Substitutions in a minibinder against Yarrowia lipolytica YALI0B16786p

The target is YALI0B16786p from Yarrowia lipolytica, or possibly one domain of it.

Target sequence: MNSEIYNFPPFFTRQPNETTWQAQLSHWKDVILTHSRETKQWRLSNTDSIFENKKIQRRLKPDVIQLVLSDLVSNKKADWVDSKTKTEVWIWWRSAEEWATLILAWIDSTGQNGSIVTFYDIAGDDSPGVPEMVGMDSTMLHKVCQVLVHQGKAAVMRDEDGNEVGLKV

Starting minibinder: MSKKKKSLKEKKEEIEDDLRNSKESLKWSKSGLKNIKEYRKKNGSLSKKQFKFEKFLKEIIKGSKEFIKKLKKKLKKVKKKLKK

Backbone model:
Amino acid sequence: MNSEIYNFPPFFTRQPNETTWQAQLSHWKDVILTHSRETKQWRLSNTDSIFENKKIQRRLKPDVIQLVLSDLVSNKKADWVDSKTKTEVWIWWRSAEEWATLILAWIDSTGQNGSIVTFYDIAGDDSPGVPEMVGMDSTMLHKVCQVLVHQGKAAVMRDEDGNEVGLKV
Amino acid sequence: MSKKKKSLKEKKEEIEDDLRNSKESLKWSKSGLKNIKEYRKKNGSLSKKQFKFEKFLKEIIKGSKEFIKKLKKKLKKVKKKLKK
Repeated sequence: MNSEIYNFPPFFTRQPNETTWQAQLSHWKDVILTHSRETKQWRLSNTDSIFENKKIQRRLKPDVIQLVLSDLVSNKKADWVDSKTKTEVWIWWRSAEEWATLILAWIDSTGQNGSIVTFYDIAGDDSPGVPEMVGMDSTMLHKVCQVLVHQGKAAVMRDEDGNEVGLKV
Repeated sequence: MSKKKKSLKEKKEEIEDDLRNSKESLKWSKSGLKNIKEYRKKNGSLSKKQFKFEKFLKEIIKGSKEFIKKLKKKLKKVKKKLKK
């Protein structure tokens, strides 16, 4: 992490002025979203190394980390993996709707409308249809596909055992 | 003493810690702002990230000055009570 604000020591201390605190939260959101996108980090725990900068010997306090994560969730940039423990989030550097649009664009550009595509075809490790989605958390991918289903643009396909295996646009 | 009640010594220490942290934030922010102003003079403009950082530094400077003023008033009151 090489941004100027991430190497600014007061960035790791909750600012007491409310207006400044809101700006600090917004900057933490930008730092987290940028890092997650660049490294394809789909999940972020409250113990993640992003919350400590060893170069300047600064770390966010645990209660401040919790506020940062809660702010991401309230701004729809993250979801709690477990809403009871609130120790880890899925990171939405693109919204589920934006990801769904990328899937549709891929299907349309490859002439696969009316065909079944597997979840592995979309986001799998080997030649994914949407390269930016490679390695996407399976729960996140399900949520993306449900956007299309809710819009009436797709159906989730199941195997004989009822397991979700793909999508038909 | 109830579990909700802090001693005057504890209140003093908290105020002194907050004051130290706020003075540090002010010092770092003024230094950062000086560096950004120097960069602008040499390069004619700032990037979007530098502009956002400059705005943040100015907000911290303003907020820290206001908070330091409040803390100094609180500290004076607590010190007076500790002396009788």

All structures and effects on binding described here are computed predictions, not measurements.

1. The first variant combines S25N in binder helix 1 with F53K in helix 2. S25 rests against target P10, and F53 against target E4, I5 and F8. The calculation strongly disfavors the pair, and the starting design stays. No reliable pose emerges, but lysine plausibly makes a poor cover for nonpolar I5 and F8.

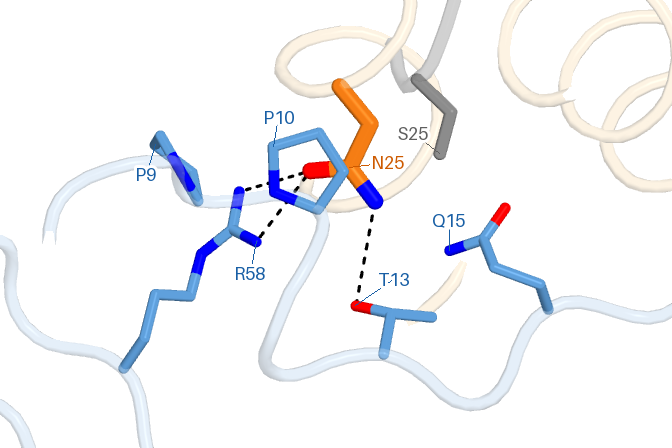
S25N near target P10, Q15 and R58, with the old side chain gray, the new one orange and target residues blue. Only one of the repeated predictions is pictured each time, with dashes for its possible hydrogen bonds; the text goes by what most predictions agree on, which may be fewer bonds.

2. W28I replaces a helix 1 ring lying on target F8, P9 and P10, while F67E alters a helix 2 contact with target P16. This variant is predicted to impair binding and is dropped. E67 still meets P16, and binder E66 gains a hydrogen bond to target N17. I28, however, misses P9, suggesting that isoleucine covers too little of this patch.

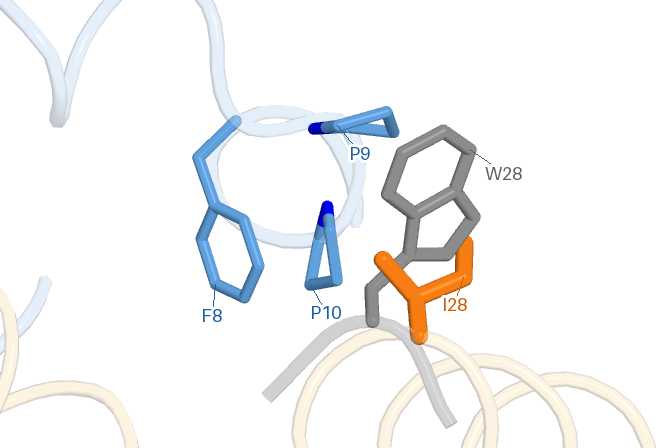
W28I beside target F8, P9 and P10.

3. In helix 2, I60K changes a residue touching target F8, Q15 and T20, and G63M one that grazes target N17. Predicted binding is greatly impaired, and neither is kept. The complex cannot be modelled with confidence; a buried charge at 60 or crowding at 63 could be responsible.

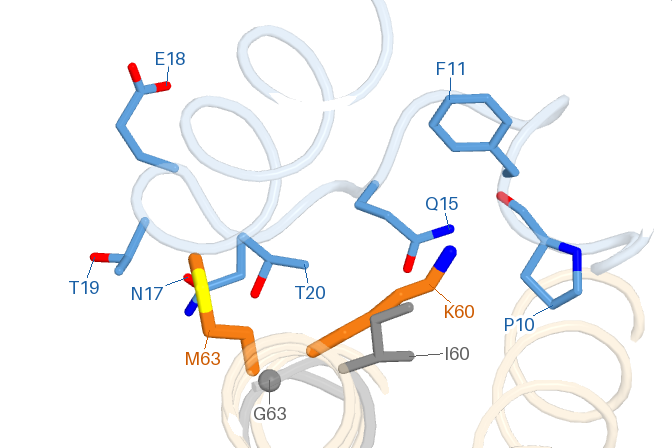
I60K and G63M laid onto the earlier design's pose, near target Q15, N17 and T20.

4. W28F shrinks the ring over target F8, P9 and P10, and S29A removes a neighboring hydroxyl from a residue that just reaches F8. The pair is predicted to improve binding and gives the best design so far. F28 retains the tryptophan's partners, and A29 remains marginal. The contacts do not explain the gain, although phenylalanine appears large enough for the patch.

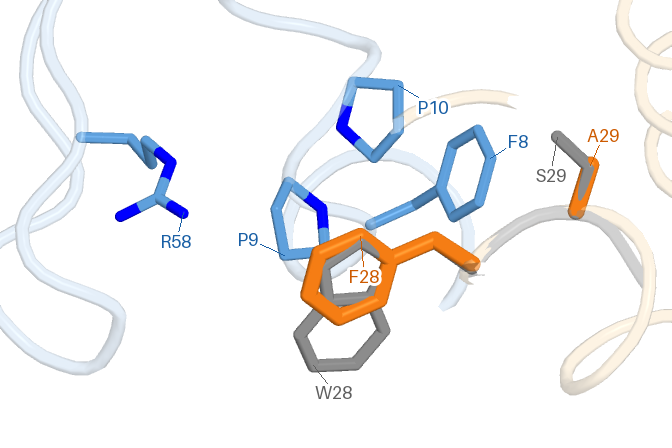
W28F and S29A with target F8, P9, P10 and R58.

5. L57W and E59Y enlarge two helix 2 residues: L57 touches target F8, and the backbone of E59 hydrogen-bonds to target T20. Strongly disfavored by the calculation, the variant is set aside. It has no dependable pose, and either ring may be too bulky for the helix to seat.

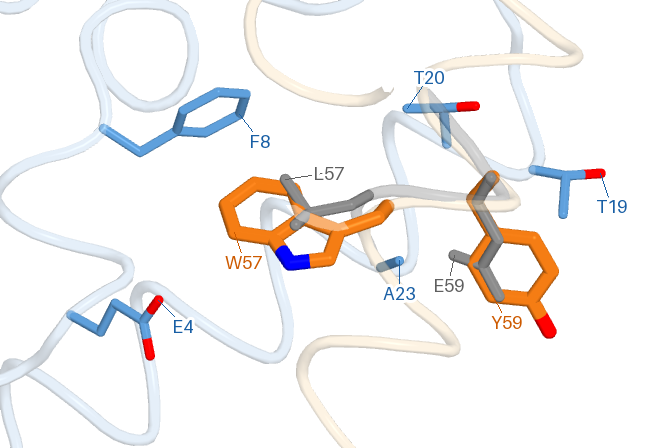
L57W and E59Y near target F8, T19, T20 and A23.

6. S25A trims the serine against target P10, and L57G removes the side chain against target F8. The calculation predicts a large impairment, so both are discarded. A25 keeps P10, but G57 has no lasting contact, while binder A29 and F56 settle against target F8 and T20, respectively. Lost leucine packing and glycine's low helix propensity are likely causes.

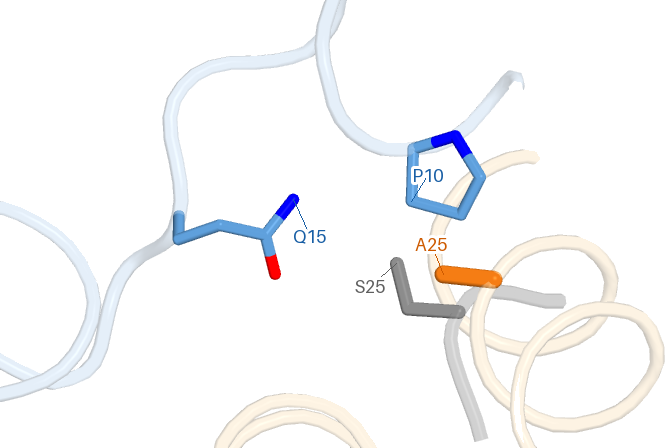
S25A beside target P10 and Q15.

7. F56N replaces a helix 2 ring nestled among target I5, F8, F11, A23, Q24 and H27, and L57Y replaces the adjacent leucine on F8. Together they are predicted to impair binding severely and are not retained. The binder's placement is uncertain, but a small, polar asparagine probably cannot fill this largely hydrophobic pocket.

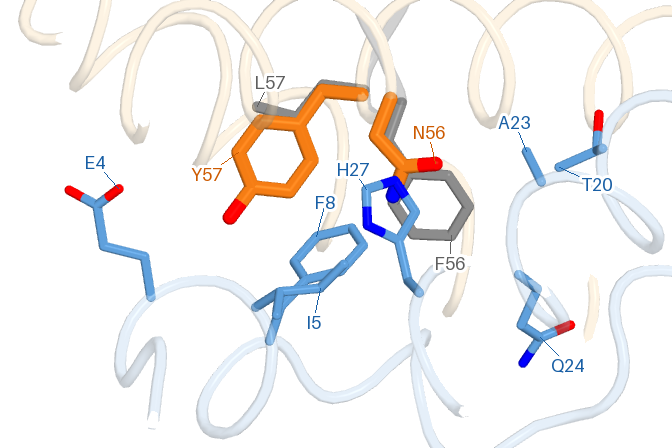
F56N and L57Y laid onto the earlier design's pose, near target I5, F8, A23, Q24 and H27.

8. K52E reverses a helix 2 charge at the fringe of target H27 and D30, while L57F exchanges the leucine on target F8. The calculation heavily disfavors this variant, leaving the best design so far unchanged. E52 has no stable partner, and binder N21 gains target T13. F57 touches F8, but binder F53 no longer does, which suggests that the larger residue displaces its neighbor.

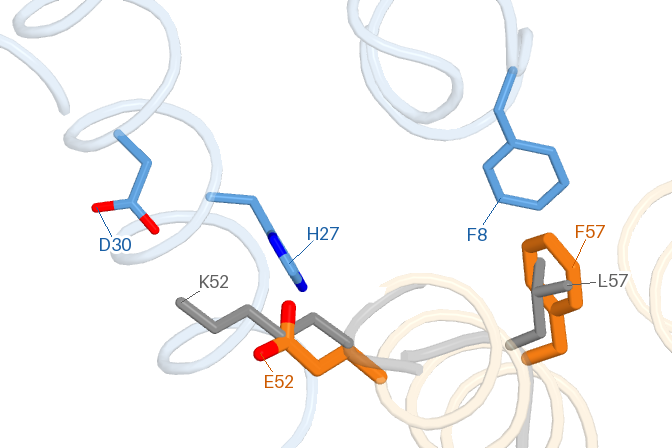
L57F and K52E with target F8, H27 and D30.

9. S25F enlarges the serine on target P10, and E66S shortens a helix 2 residue that brushes target N17. Binding is predicted to be impaired, and the pair is dropped. F25 reaches target F8, P10, Q15 and T20, and further contacts form with target E4, P16 and N17. Yet binder F56 loses target Q24 and binder I60 loses Q15, so the added ring may disturb the seating of helix 2.

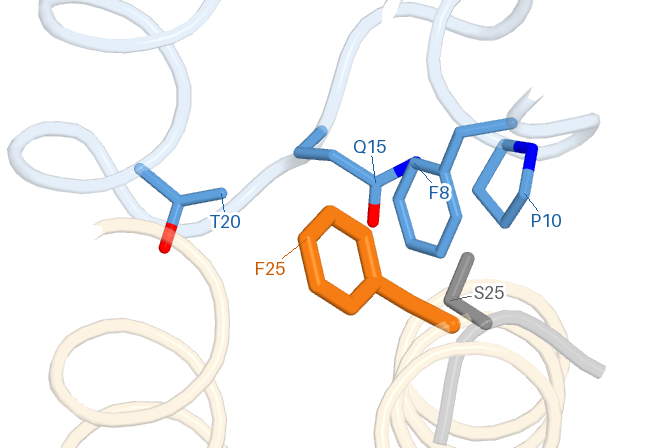
S25F among target F8, P10, Q15 and T20.

10. E24A removes the helix 1 carboxylate that forms a salt bridge with target R58, and F28R replaces the ring on target F8, P9 and P10. The result is strongly disfavored by the calculation and is not carried forward. A24 makes no persistent contact, while R28 loses F8 and lies near R58. Attraction has probably turned into repulsion, compounded by the loss of aromatic packing.

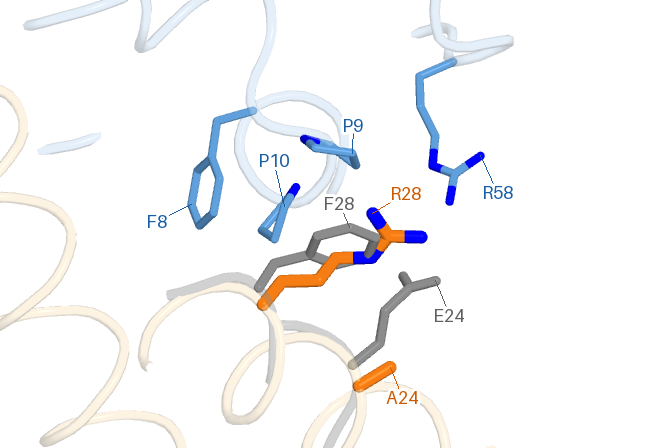
F28R and E24A near target F8, P9, P10 and R58.

11. N21D changes a helix 1 residue with no regular partner, and K52E again replaces the lysine skirting target H27 and D30. The calculation favors this variant, which becomes the best design so far. D21 now lies against target T13, whereas E52 holds no contact. The new packing or the binder's reduced positive charge might help. The result also points to L57F as the likelier liability in variant 8.

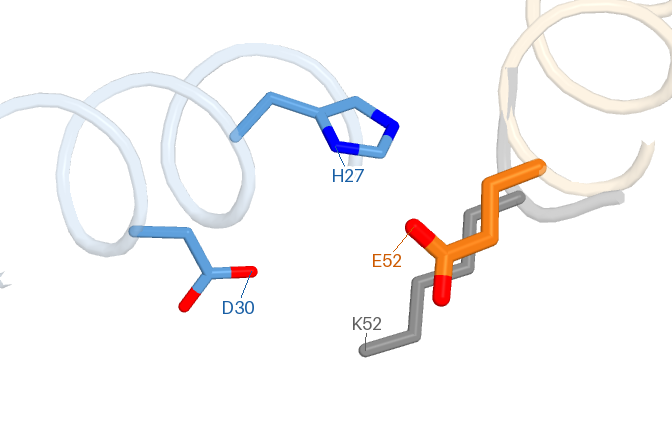
K52E beside target H27 and D30.

12. D21G removes the side chain on target T13, and F28T replaces the ring spanning target F8, P9 and P10. These substitutions are predicted to impair binding, and neither stays. Binder I60 picks up target T20, but G21 loses T13 and T28 loses P9. As with isoleucine, a small branched residue at 28 seems to leave the prolines partly uncovered.

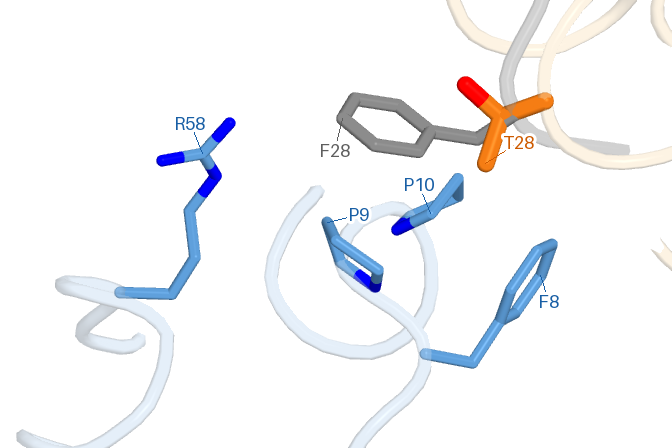
F28T with target F8, P9, P10 and R58.

13. F56N, in the pocket lined by target I5, F8, F11, A23, Q24 and H27, is now paired with L57A at the F8 contact. A large predicted impairment follows, and the variant is discarded. Again no trustworthy pose is found. Lost hydrophobic burial is a reasonable explanation, although both F56N variants also alter L57.

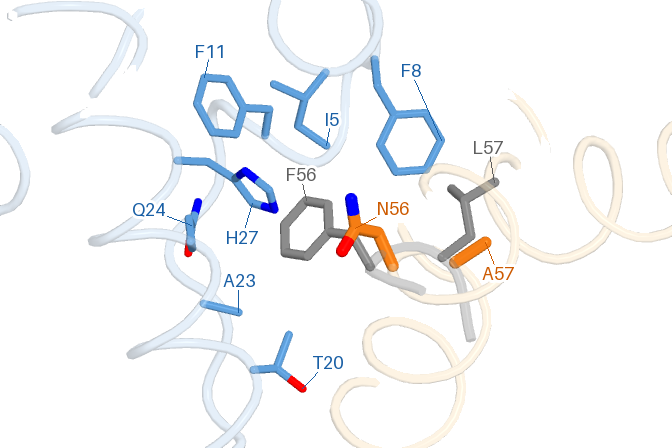
F56N and L57A among target I5, F8, F11, A23, Q24 and H27.

14. S25Q lengthens a serine that touches target P10 and by now hydrogen-bonds to target Q15. E59R replaces the glutamate whose backbone bonds to target T20. The calculation disfavors the pair, so it is not adopted. Q25 preserves both interactions, and binder A29 and I60 gain target F8 and T20, respectively. R59 only skims target T19, T20 and A23, and its lost hydrogen bond may account for the decline.

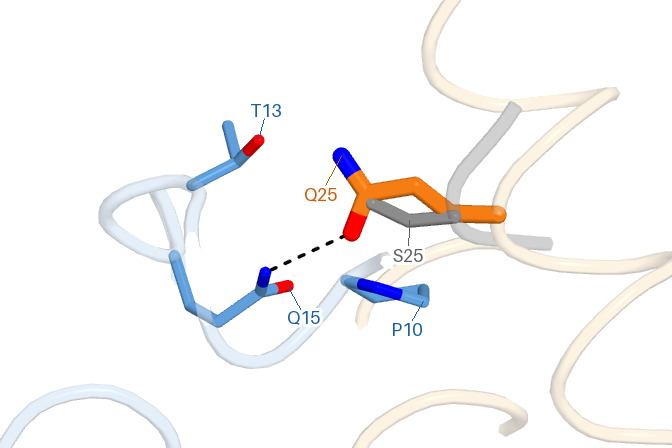
S25Q near target P10, T13 and Q15.

15. I60V shortens the residue on target F8 and Q15, and F67E again replaces the ring on target P16. The combination is predicted to improve binding and is kept. V60 touches only F8, E67 stays on P16, and binder A29 closes on F8. Binder E59 gains contact with target T19 and a hydrogen bond to the backbone of target T20, perhaps because valine lets the helix sit closer. This also makes W28I the more probable cause of the loss in variant 2.

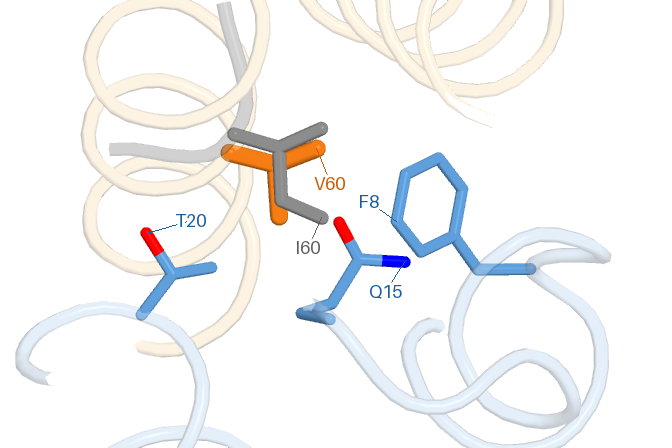
I60V beside target F8, Q15 and T20.

The best design overall is variant 15, which carries N21D, W28F, S29A, K52E, I60V and F67E. The calculation strongly favors it over the start and models its interface with confidence.

Final sequence: MSKKKKSLKEKKEEIEDDLRDSKESLKFAKSGLKNIKEYRKKNGSLSKKQFEFEKFLKEVIKGSKEEIKKLKKKLKKVKKKLKK

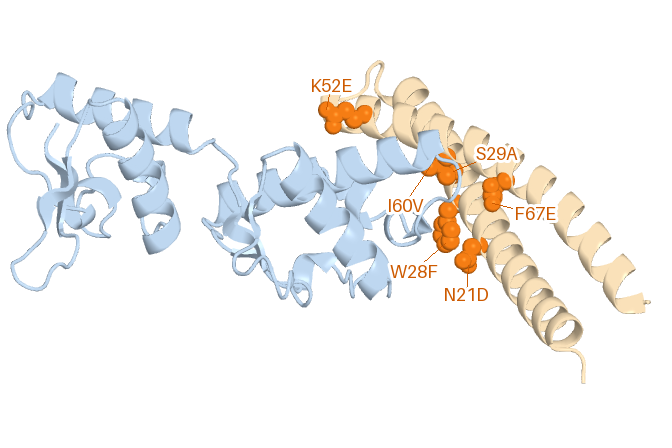
The whole final complex, with the target pale blue, the binder pale orange and side chains that differ from the start as orange spheres.

The predictions favor a binder that surrounds target F8 with nonpolar side chains, although paired substitutions leave each residue's share uncertain. On the binder, this means phenylalanine at 28 over the target's prolines, phenylalanines at 53 and 56, leucine at 57, and compact A29 and V60.

At the rim, the favored design pairs binder E24 with target R58 and sets binder D21 and E67 against target T13 and P16. Binder S25, E59 and E66 hydrogen-bond to target Q15, T20 and N17, respectively, while binder K49 and E52 engage the target's N-terminus. The predictions disfavor variants that put positive charge at 28, 53, 59 or 60, remove the ring at 28 or 56, enlarge S25, or make L57 either aromatic or very small.